# Fitting a minibinder to an AraC family regulator

An acidic aspartate, set in a helix with basic arginines nearby, marks this site on an AraC family transcriptional regulator from Gammaproteobacteria. A 71-residue minibinder faces it with its second and third helices. Every structure and binding effect here is computed, and none is measured.

Target sequence: MMNKFSAQQKLQNPENFEPSNFESLDLNLDIEEASGENAIGHYLKKARLPDVVGVPARVVEVLTQRIGQAPLGITEVAEELNFSKRTLQRRLQKQNVNFAELRDQVRFHFSIDYLVRQQLNVDSISTALDFSDRTSFTNAFKRWTGLSPSNFRKLFRDYV

Starting binder: MTFREQVLALGERGAQPGLSHDEYLQINAEFERLSDEHRREHGGTAEHERLSKEASRVQLKVYAHYHEENA

Predicted complex (target, then binder):
């Protein structure tokens, strides 16, 4: 609940990502018809940063600061928080979350901006999000959205 | 020009001060074109994976530069 302020990192918060700009694109009729609702808004909602407090919120904040700049491994994040890996895992478990879930939600959040607004190539997105390779990112993105990154970009290319 | 040389030339274009948003997006589109072409010709090789990671780091520097100027 209280972690909404921690979501305001160097990358700009979701409001500064301007989801309304995507929803206000002039040519969204075919997209709405294909999805049965405002399709970009649907994915922006799914990709919101987690609404968490305490140690999970600190993890989300650290991950947000590290996106595109530093590794996103649990060891590195734990060190930044002054925890051992084991301690961090236990602290997260007490709140019924795990590190991989938090990291994937942060990755998902930034992947939308990178695909649609920034139009970065998929290899660069994979690198920025600290995936081992393009295929790993592609598989994760399909799991999150049901679409390949390329198809997702094609579907929403006119929302700039 | 080799793939690497083309990537570095795009990086130099992206390092110019005062890029417009349209110029920035055009550079990113060219990174994607080059990367797709190289993957079609050389995908699955260790050399391709190494060069793709190098290209990605160059593009991410362009991204960082553009947003630093427009922060």
């Amino acid at each position: 609940m209280m972690n909404k302020f921690s979501a305001q990192q160097k990358l700009q918060n979701p409001e500064n990502f301007e989801p309304s700009n995507f929803e206000s694109l002039d040519l969204n009729l075919d997209i709405e018809e294909a999805s049965g609702e405002n399709a970009i808004g649907h994915y922006l909602k799914k990709a919101r940063l987690p609404d968490v407090v305490g140690v999970p919120a600190r993890v989300v904040e650290v991950l947000t600061q590290r996106i595109g700049q530093a590794p996103l491994g649990i060891t590195e994040v734990a060190e930044e928080l002054n925890f051992s890996k084991r301690t961090l895992q236990r602290r997260l478990q007490k709140q019924n979350v795990n590190f991989a879930e938090l990291r994937d939600q942060v990755r998902f959040h930034f992947s939308i901006d990178y695909l649609v607004r920034q139009q970065l190539n998929v290899d660069s997105i994979s690198t920025a999000l600290d995936f081992s390779d393009r295929t790993s990112f592609t598989n994760a993105f399909k799991r999150w959205t049901g679409l390949s990154p390329s198809n997702f970009r094609k579907l929403f290319r006119d929302y700039v | 020009m080799t793939f690497r040389e083309q990537v570095l030339a795009l990086g130099e274009r992206g390092a110019q001060p005062g890029l417009s948003h349209d110029e920035y997006l055009q550079i990113n589109a060219e990174f994607e074109r080059l990367s797709d072409e190289h993957r079609r010709e050389h995908g699955g090789t260790a050399e391709h994976e190494r060069l793709s990671k190098e290209a990605s780091r160059v593009q991410l520097k362009v991204y960082a530069h553009y947003h630093e100027e427009n922060a």

That aspartate is the target's D123. Each round makes replacements in the working design, the best binder so far, and is judged against it.

## Round 1

What do L25T and S56D mean for binding? Predicted binding falls sharply, with no reliable pose. The binder's L25 rests on target Q119, while its S56 hydrogen-bonds to the backbone of target D123 and S124. An aspartate there may be repelled by D123.

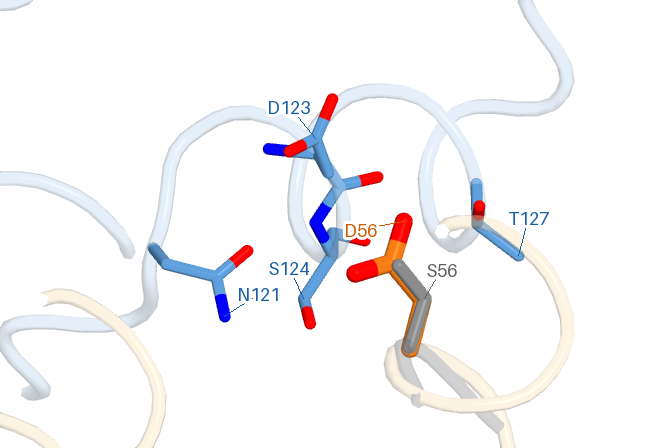
S56D overlaid on the earlier pose near D123 and S124, with the old side chain gray, the new orange and target residues blue. Throughout, dashed lines are the polar contacts of just the one model drawn; some don't hold up in repeat predictions, and the text doesn't count them.

## Round 2

Do R39D, S56N and Q59L help or hurt? They hurt badly in the prediction, leaving the binder's placement uncertain. Aspartate reverses the charge that pairs R39 with target D123, and leucine cannot make Q59's side-chain hydrogen bonds to target N121 and S124.

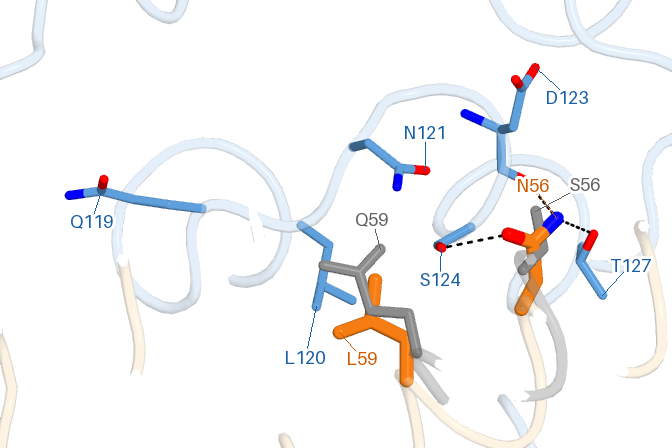
S56N and Q59L beside target N121, D123 and S124.

## Round 3

What happens when the binder carries S52R and K53Y? Binding probably deteriorates. These helix 3 positions initially only graze the target; now R52 lies against target D123 and Y53 against T127. The added contacts do not explain the decline.

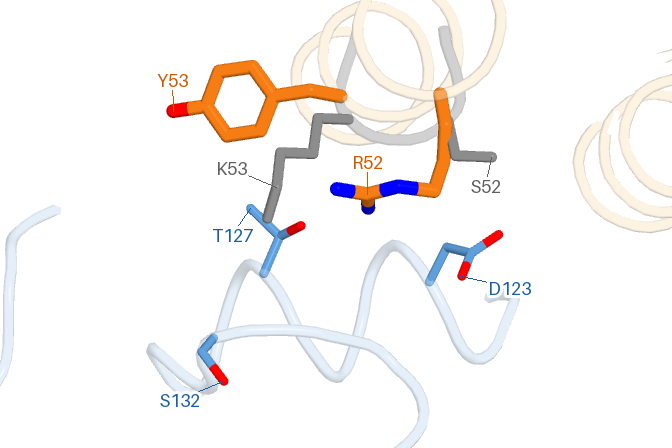
S52R and K53Y with target D123, T127 and S132.

## Round 4

Would Y24M, F31H and R39Y give a firmer hold? No, a far weaker one is predicted, without a dependable pose. Among these helix 2 replacements, methionine lacks Y24's hydroxyl for bonding to target Q118, and tyrosine lacks the charge for a salt bridge to D123.

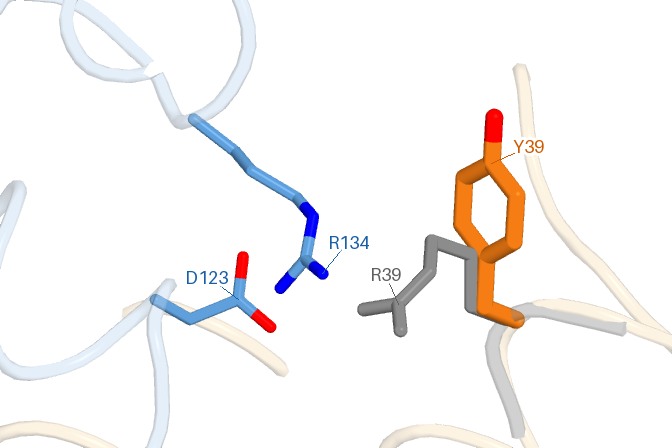
R39Y overlaid on the earlier pose, by target D123 and R134.

## Round 5

Do L25F, Q59E and H67Q favour binding or disfavour it? The prediction favours them, and all three enter the working design. F25 reaches target R117 and Q118 as well as Q119, plausibly through its broader ring. E59 keeps hydrogen bonds to target S124 and the N121 backbone, loses the one to N121's side chain, and packs closer to S124. Q67 bonds to Q118 as histidine did. Their individual contributions are unknown.

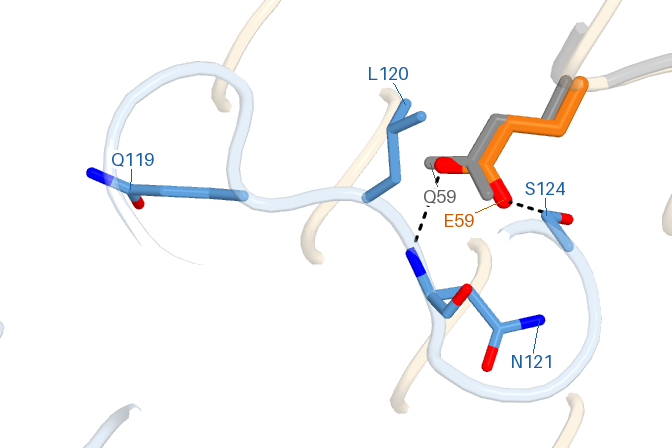
Q59E among target L120, N121 and S124.

## Round 6

Is a variant with F25R and Q67R worth ordering? No, predicted binding drops steeply. R25 only brushes target R117 and Q119, and R67 gives up the Q118 hydrogen bond. Long, charged side chains seem poor substitutes here, perhaps partly because R117 is also positive.

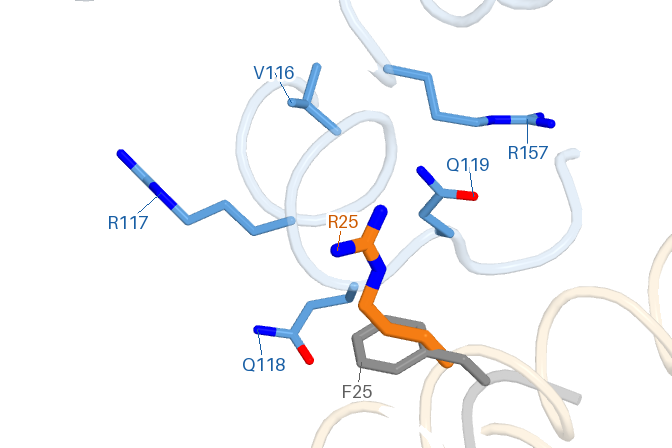
F25R near target R117, Q118 and Q119.

## Round 7

What is the consequence of R39V, K53Y and Y63G? Computed binding is greatly reduced, and no trustworthy pose emerges. The replacements remove the groups that pair with target D123, bond to the S132 backbone and cover Y114 and Q118, respectively. Glycine may also loosen helix 3.

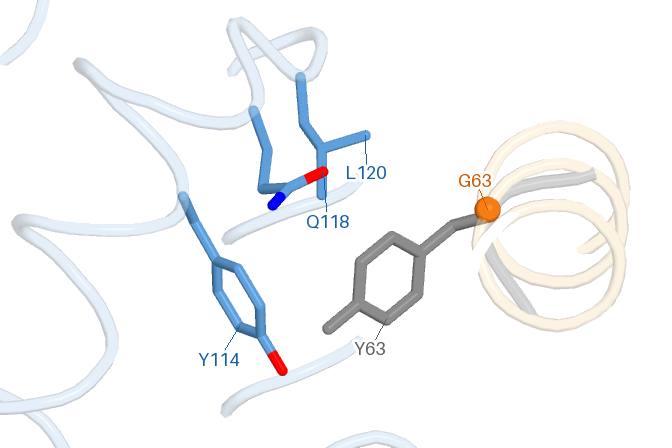
Y63G overlaid on the earlier pose, facing target Y114, Q118 and L120.

## Round 8

Are L60H and Y63F a help or a hindrance? A serious hindrance, by prediction, with the pose unresolved. The binder's L60 sits against target T127 and A128, a snug patch that may not suit polar histidine. Phenylalanine removes only Y63's hydroxyl, but its effect cannot be separated.

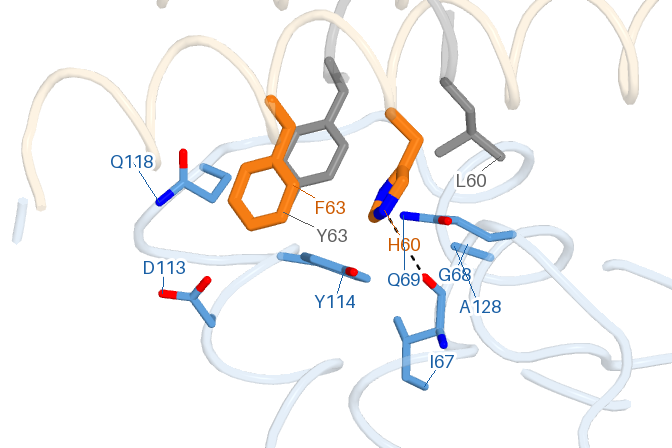
L60H and Y63F with target Y114, Q118 and A128.

## Round 9

How does binding respond to S56A and E59P? It probably weakens. A56 stays against target D123 and S124 but has no hydroxyl to bond with. P59 still touches S124, yet loses glutamate's hydrogen bonds and its contact with L120. Proline may also distort the helix.

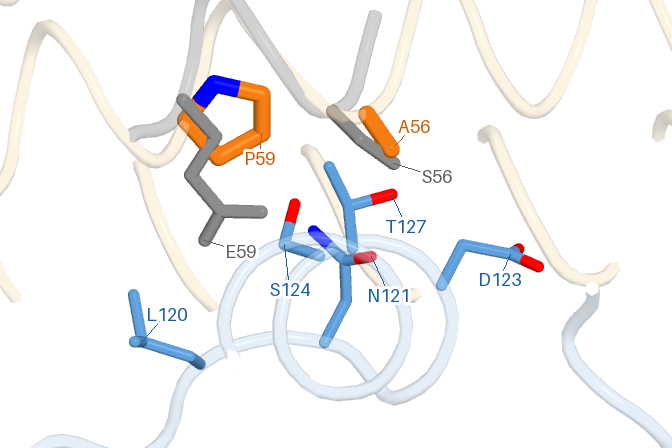
S56A and E59P near target N121, D123 and S124.

## Round 10

Would the binder grip harder with E32N and S56K? No, the model suggests a far weaker grip and settles on no pose. Neutral asparagine cannot keep E32's salt bridge to target R153, and lysine is probably too long for serine's place against S124 and T127.

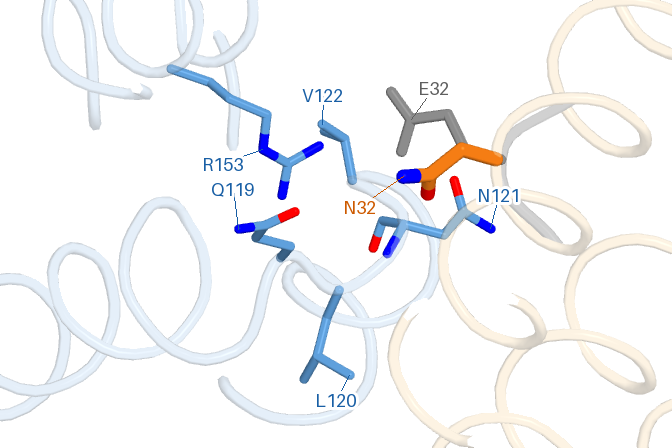
E32N overlaid on the earlier pose, near target N121, V122 and R153.

## Round 11

Do F25W and E32D work for binding or against it? Strongly against it, as modelled. Despite its size, W25 packs only against target Q119. D32 still touches N121 but loses the R153 salt bridge and a bond to the V122 backbone, probably because it is one carbon shorter. The binder's Y24 also loses its bond to Q118.

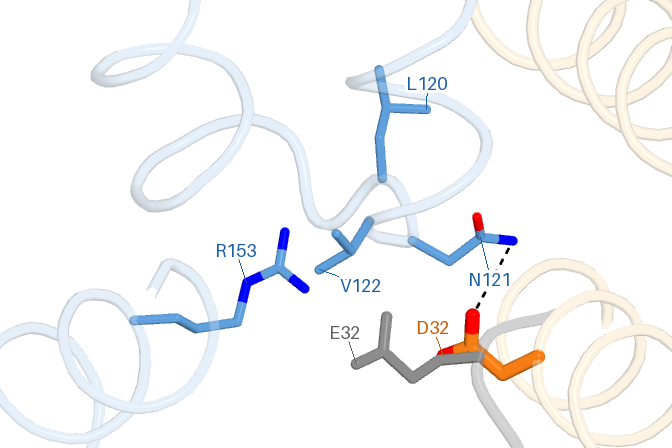
E32D beside target N121, V122 and R153.

## Round 12

Should F31W, R39E and E49Q go on the order? No, binding is expected to be much worse, and the pose is unclear. The binder's F31 and E49 scarcely reach the target, so suspicion falls on E39, which would confront target D123 with another negative charge.

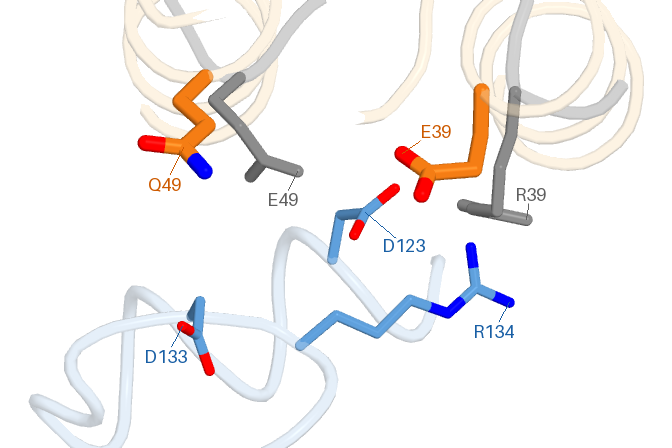
R39E and E49Q with target D123, D133 and R134.

## Round 13

What effect do R39F and E59A have? Predicted binding is much reduced. F39 keeps the packing against target R134 but loses the D123 salt bridge, and A59 hardly reaches N121 or S124. New contacts, including a bridge from binder D36 to R134, apparently cannot compensate.

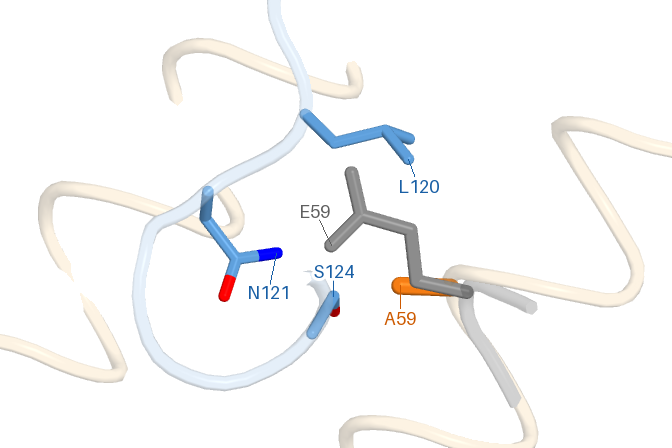
E59A facing target L120, N121 and S124.

## Round 14

Do F31I and E32K hurt or help? The calculation says they hurt greatly. I31 remains marginal, while K32 loses the bridge to target R153 and presumably repels it. The binder's Y24, F25 and N28 all lose contacts with target Q118, suggesting that helix 2 shifts.

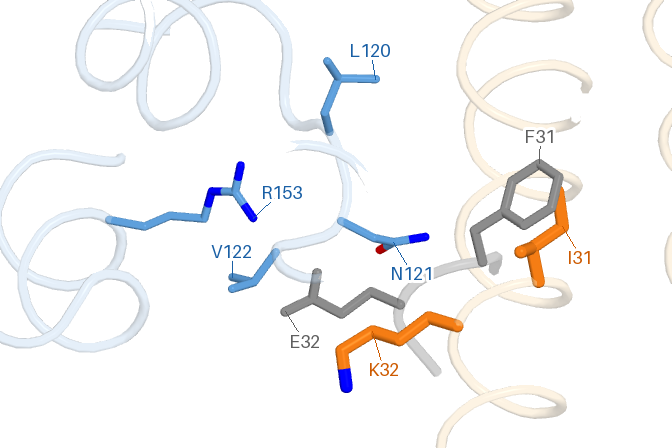
E32K and F31I near target N121, V122 and R153.

## Round 15

What happens with H21Q and Y63M? Binding probably improves, and both join the working design. M63 keeps the contacts with target Y114 and Q118 and adds L120, although binder L60 slips off T127. Flexible, nonpolar methionine may fit this patch better than a rigid ring. Position 21 has no lasting target contact either way, but an indirect contribution remains possible.

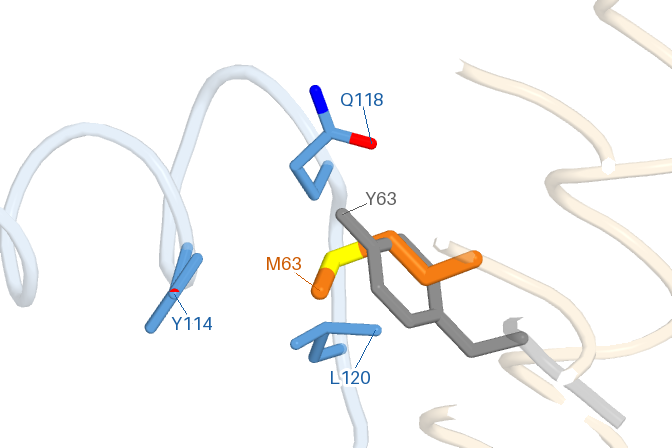
Y63M among target Y114, Q118 and L120.

## Round 16

Would E49N and K53H make the hold firmer? No, it is predicted to be about as firm, so the working design stays. N49 gives up a faint contact with target D133, and H53 trades a bond to the S132 backbone for packing against T127. This edge appears tolerant.

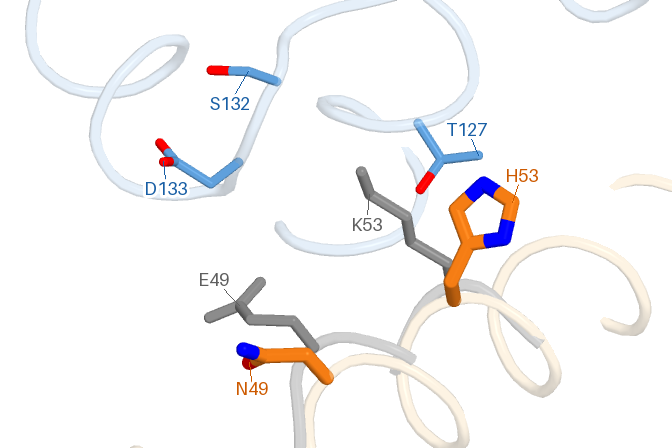
K53H and E49N with target T127, S132 and D133.

## Round 17

Do S35Y and S52F favour binding? They disfavour it in the model. Y35 builds glancing contacts with target N121 and D123 into packing, while F52 stays peripheral. However, binder S56 and E59 lose bonds to the backbone of D123 and N121, respectively, so the bulk may disturb the fit.

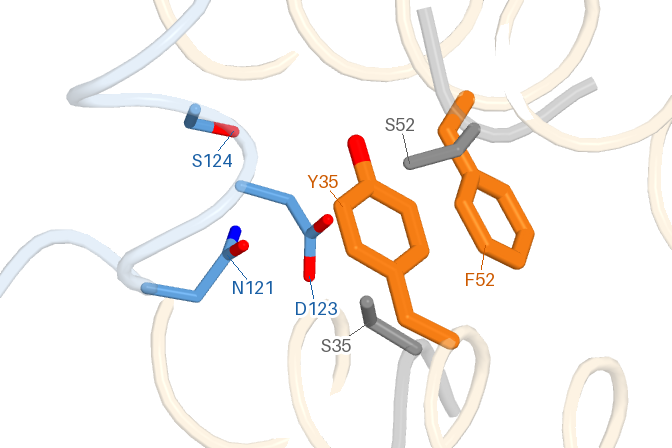
S35Y and S52F around target N121, D123 and S124.

## Round 18

Is a binder with Y24P, F25L and E32D a better one to order? No, its predicted binding is far worse. P24 abandons target Q118, while L25 keeps Q119. D32 hydrogen-bonds to N121 but again misses R153, and binder M63 loses its contact with Y114.

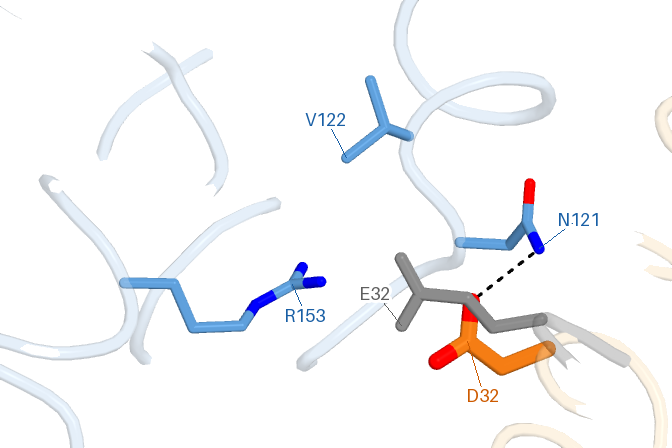
E32D with target N121, V122 and R153.

## What the target wants

The best design comes from round 15 and carries H21Q, L25F, Q59E, Y63M and H67Q. It has a confidently modelled interface and is predicted to bind far better than the starting binder.

Final binder: MTFREQVLALGERGAQPGLSQDEYFQINAEFERLSDEHRREHGGTAEHERLSKEASRVELKVMAHYQEENA

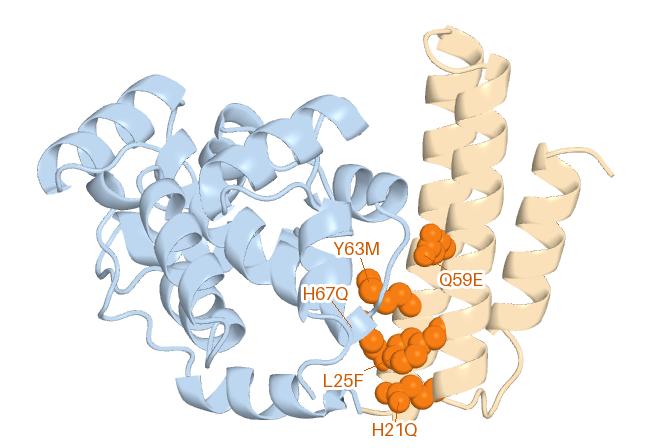
The final complex, with the target pale blue, the binder pale orange and side chains that differ from the start as orange spheres.

Every round combines replacements, so the preferences at individual positions are inferences. On helix 2, the predictions favour two long, charged side chains: R39 for target D123 and E32 for target R153. Every variant replacing either fares far worse. They also favour Y24 and N28 hydrogen-bonding at target Q118, with F25 lying against Q119.

On helix 3, the predictions favour a small hydroxyl-bearing S56 against target D123 and S124, and E59 bonding to S124 and the N121 backbone. Nonpolar L60 meets target A128, and flexible M63 covers Y114, Q118 and L120.

The changes to avoid, on these predictions, are removing or reversing either salt-bridge charge, shortening E32, enlarging S56, making position 59 nonpolar and putting proline or glycine at the helical contacts. Extra bulk around target D123 brings more contact without better predicted binding.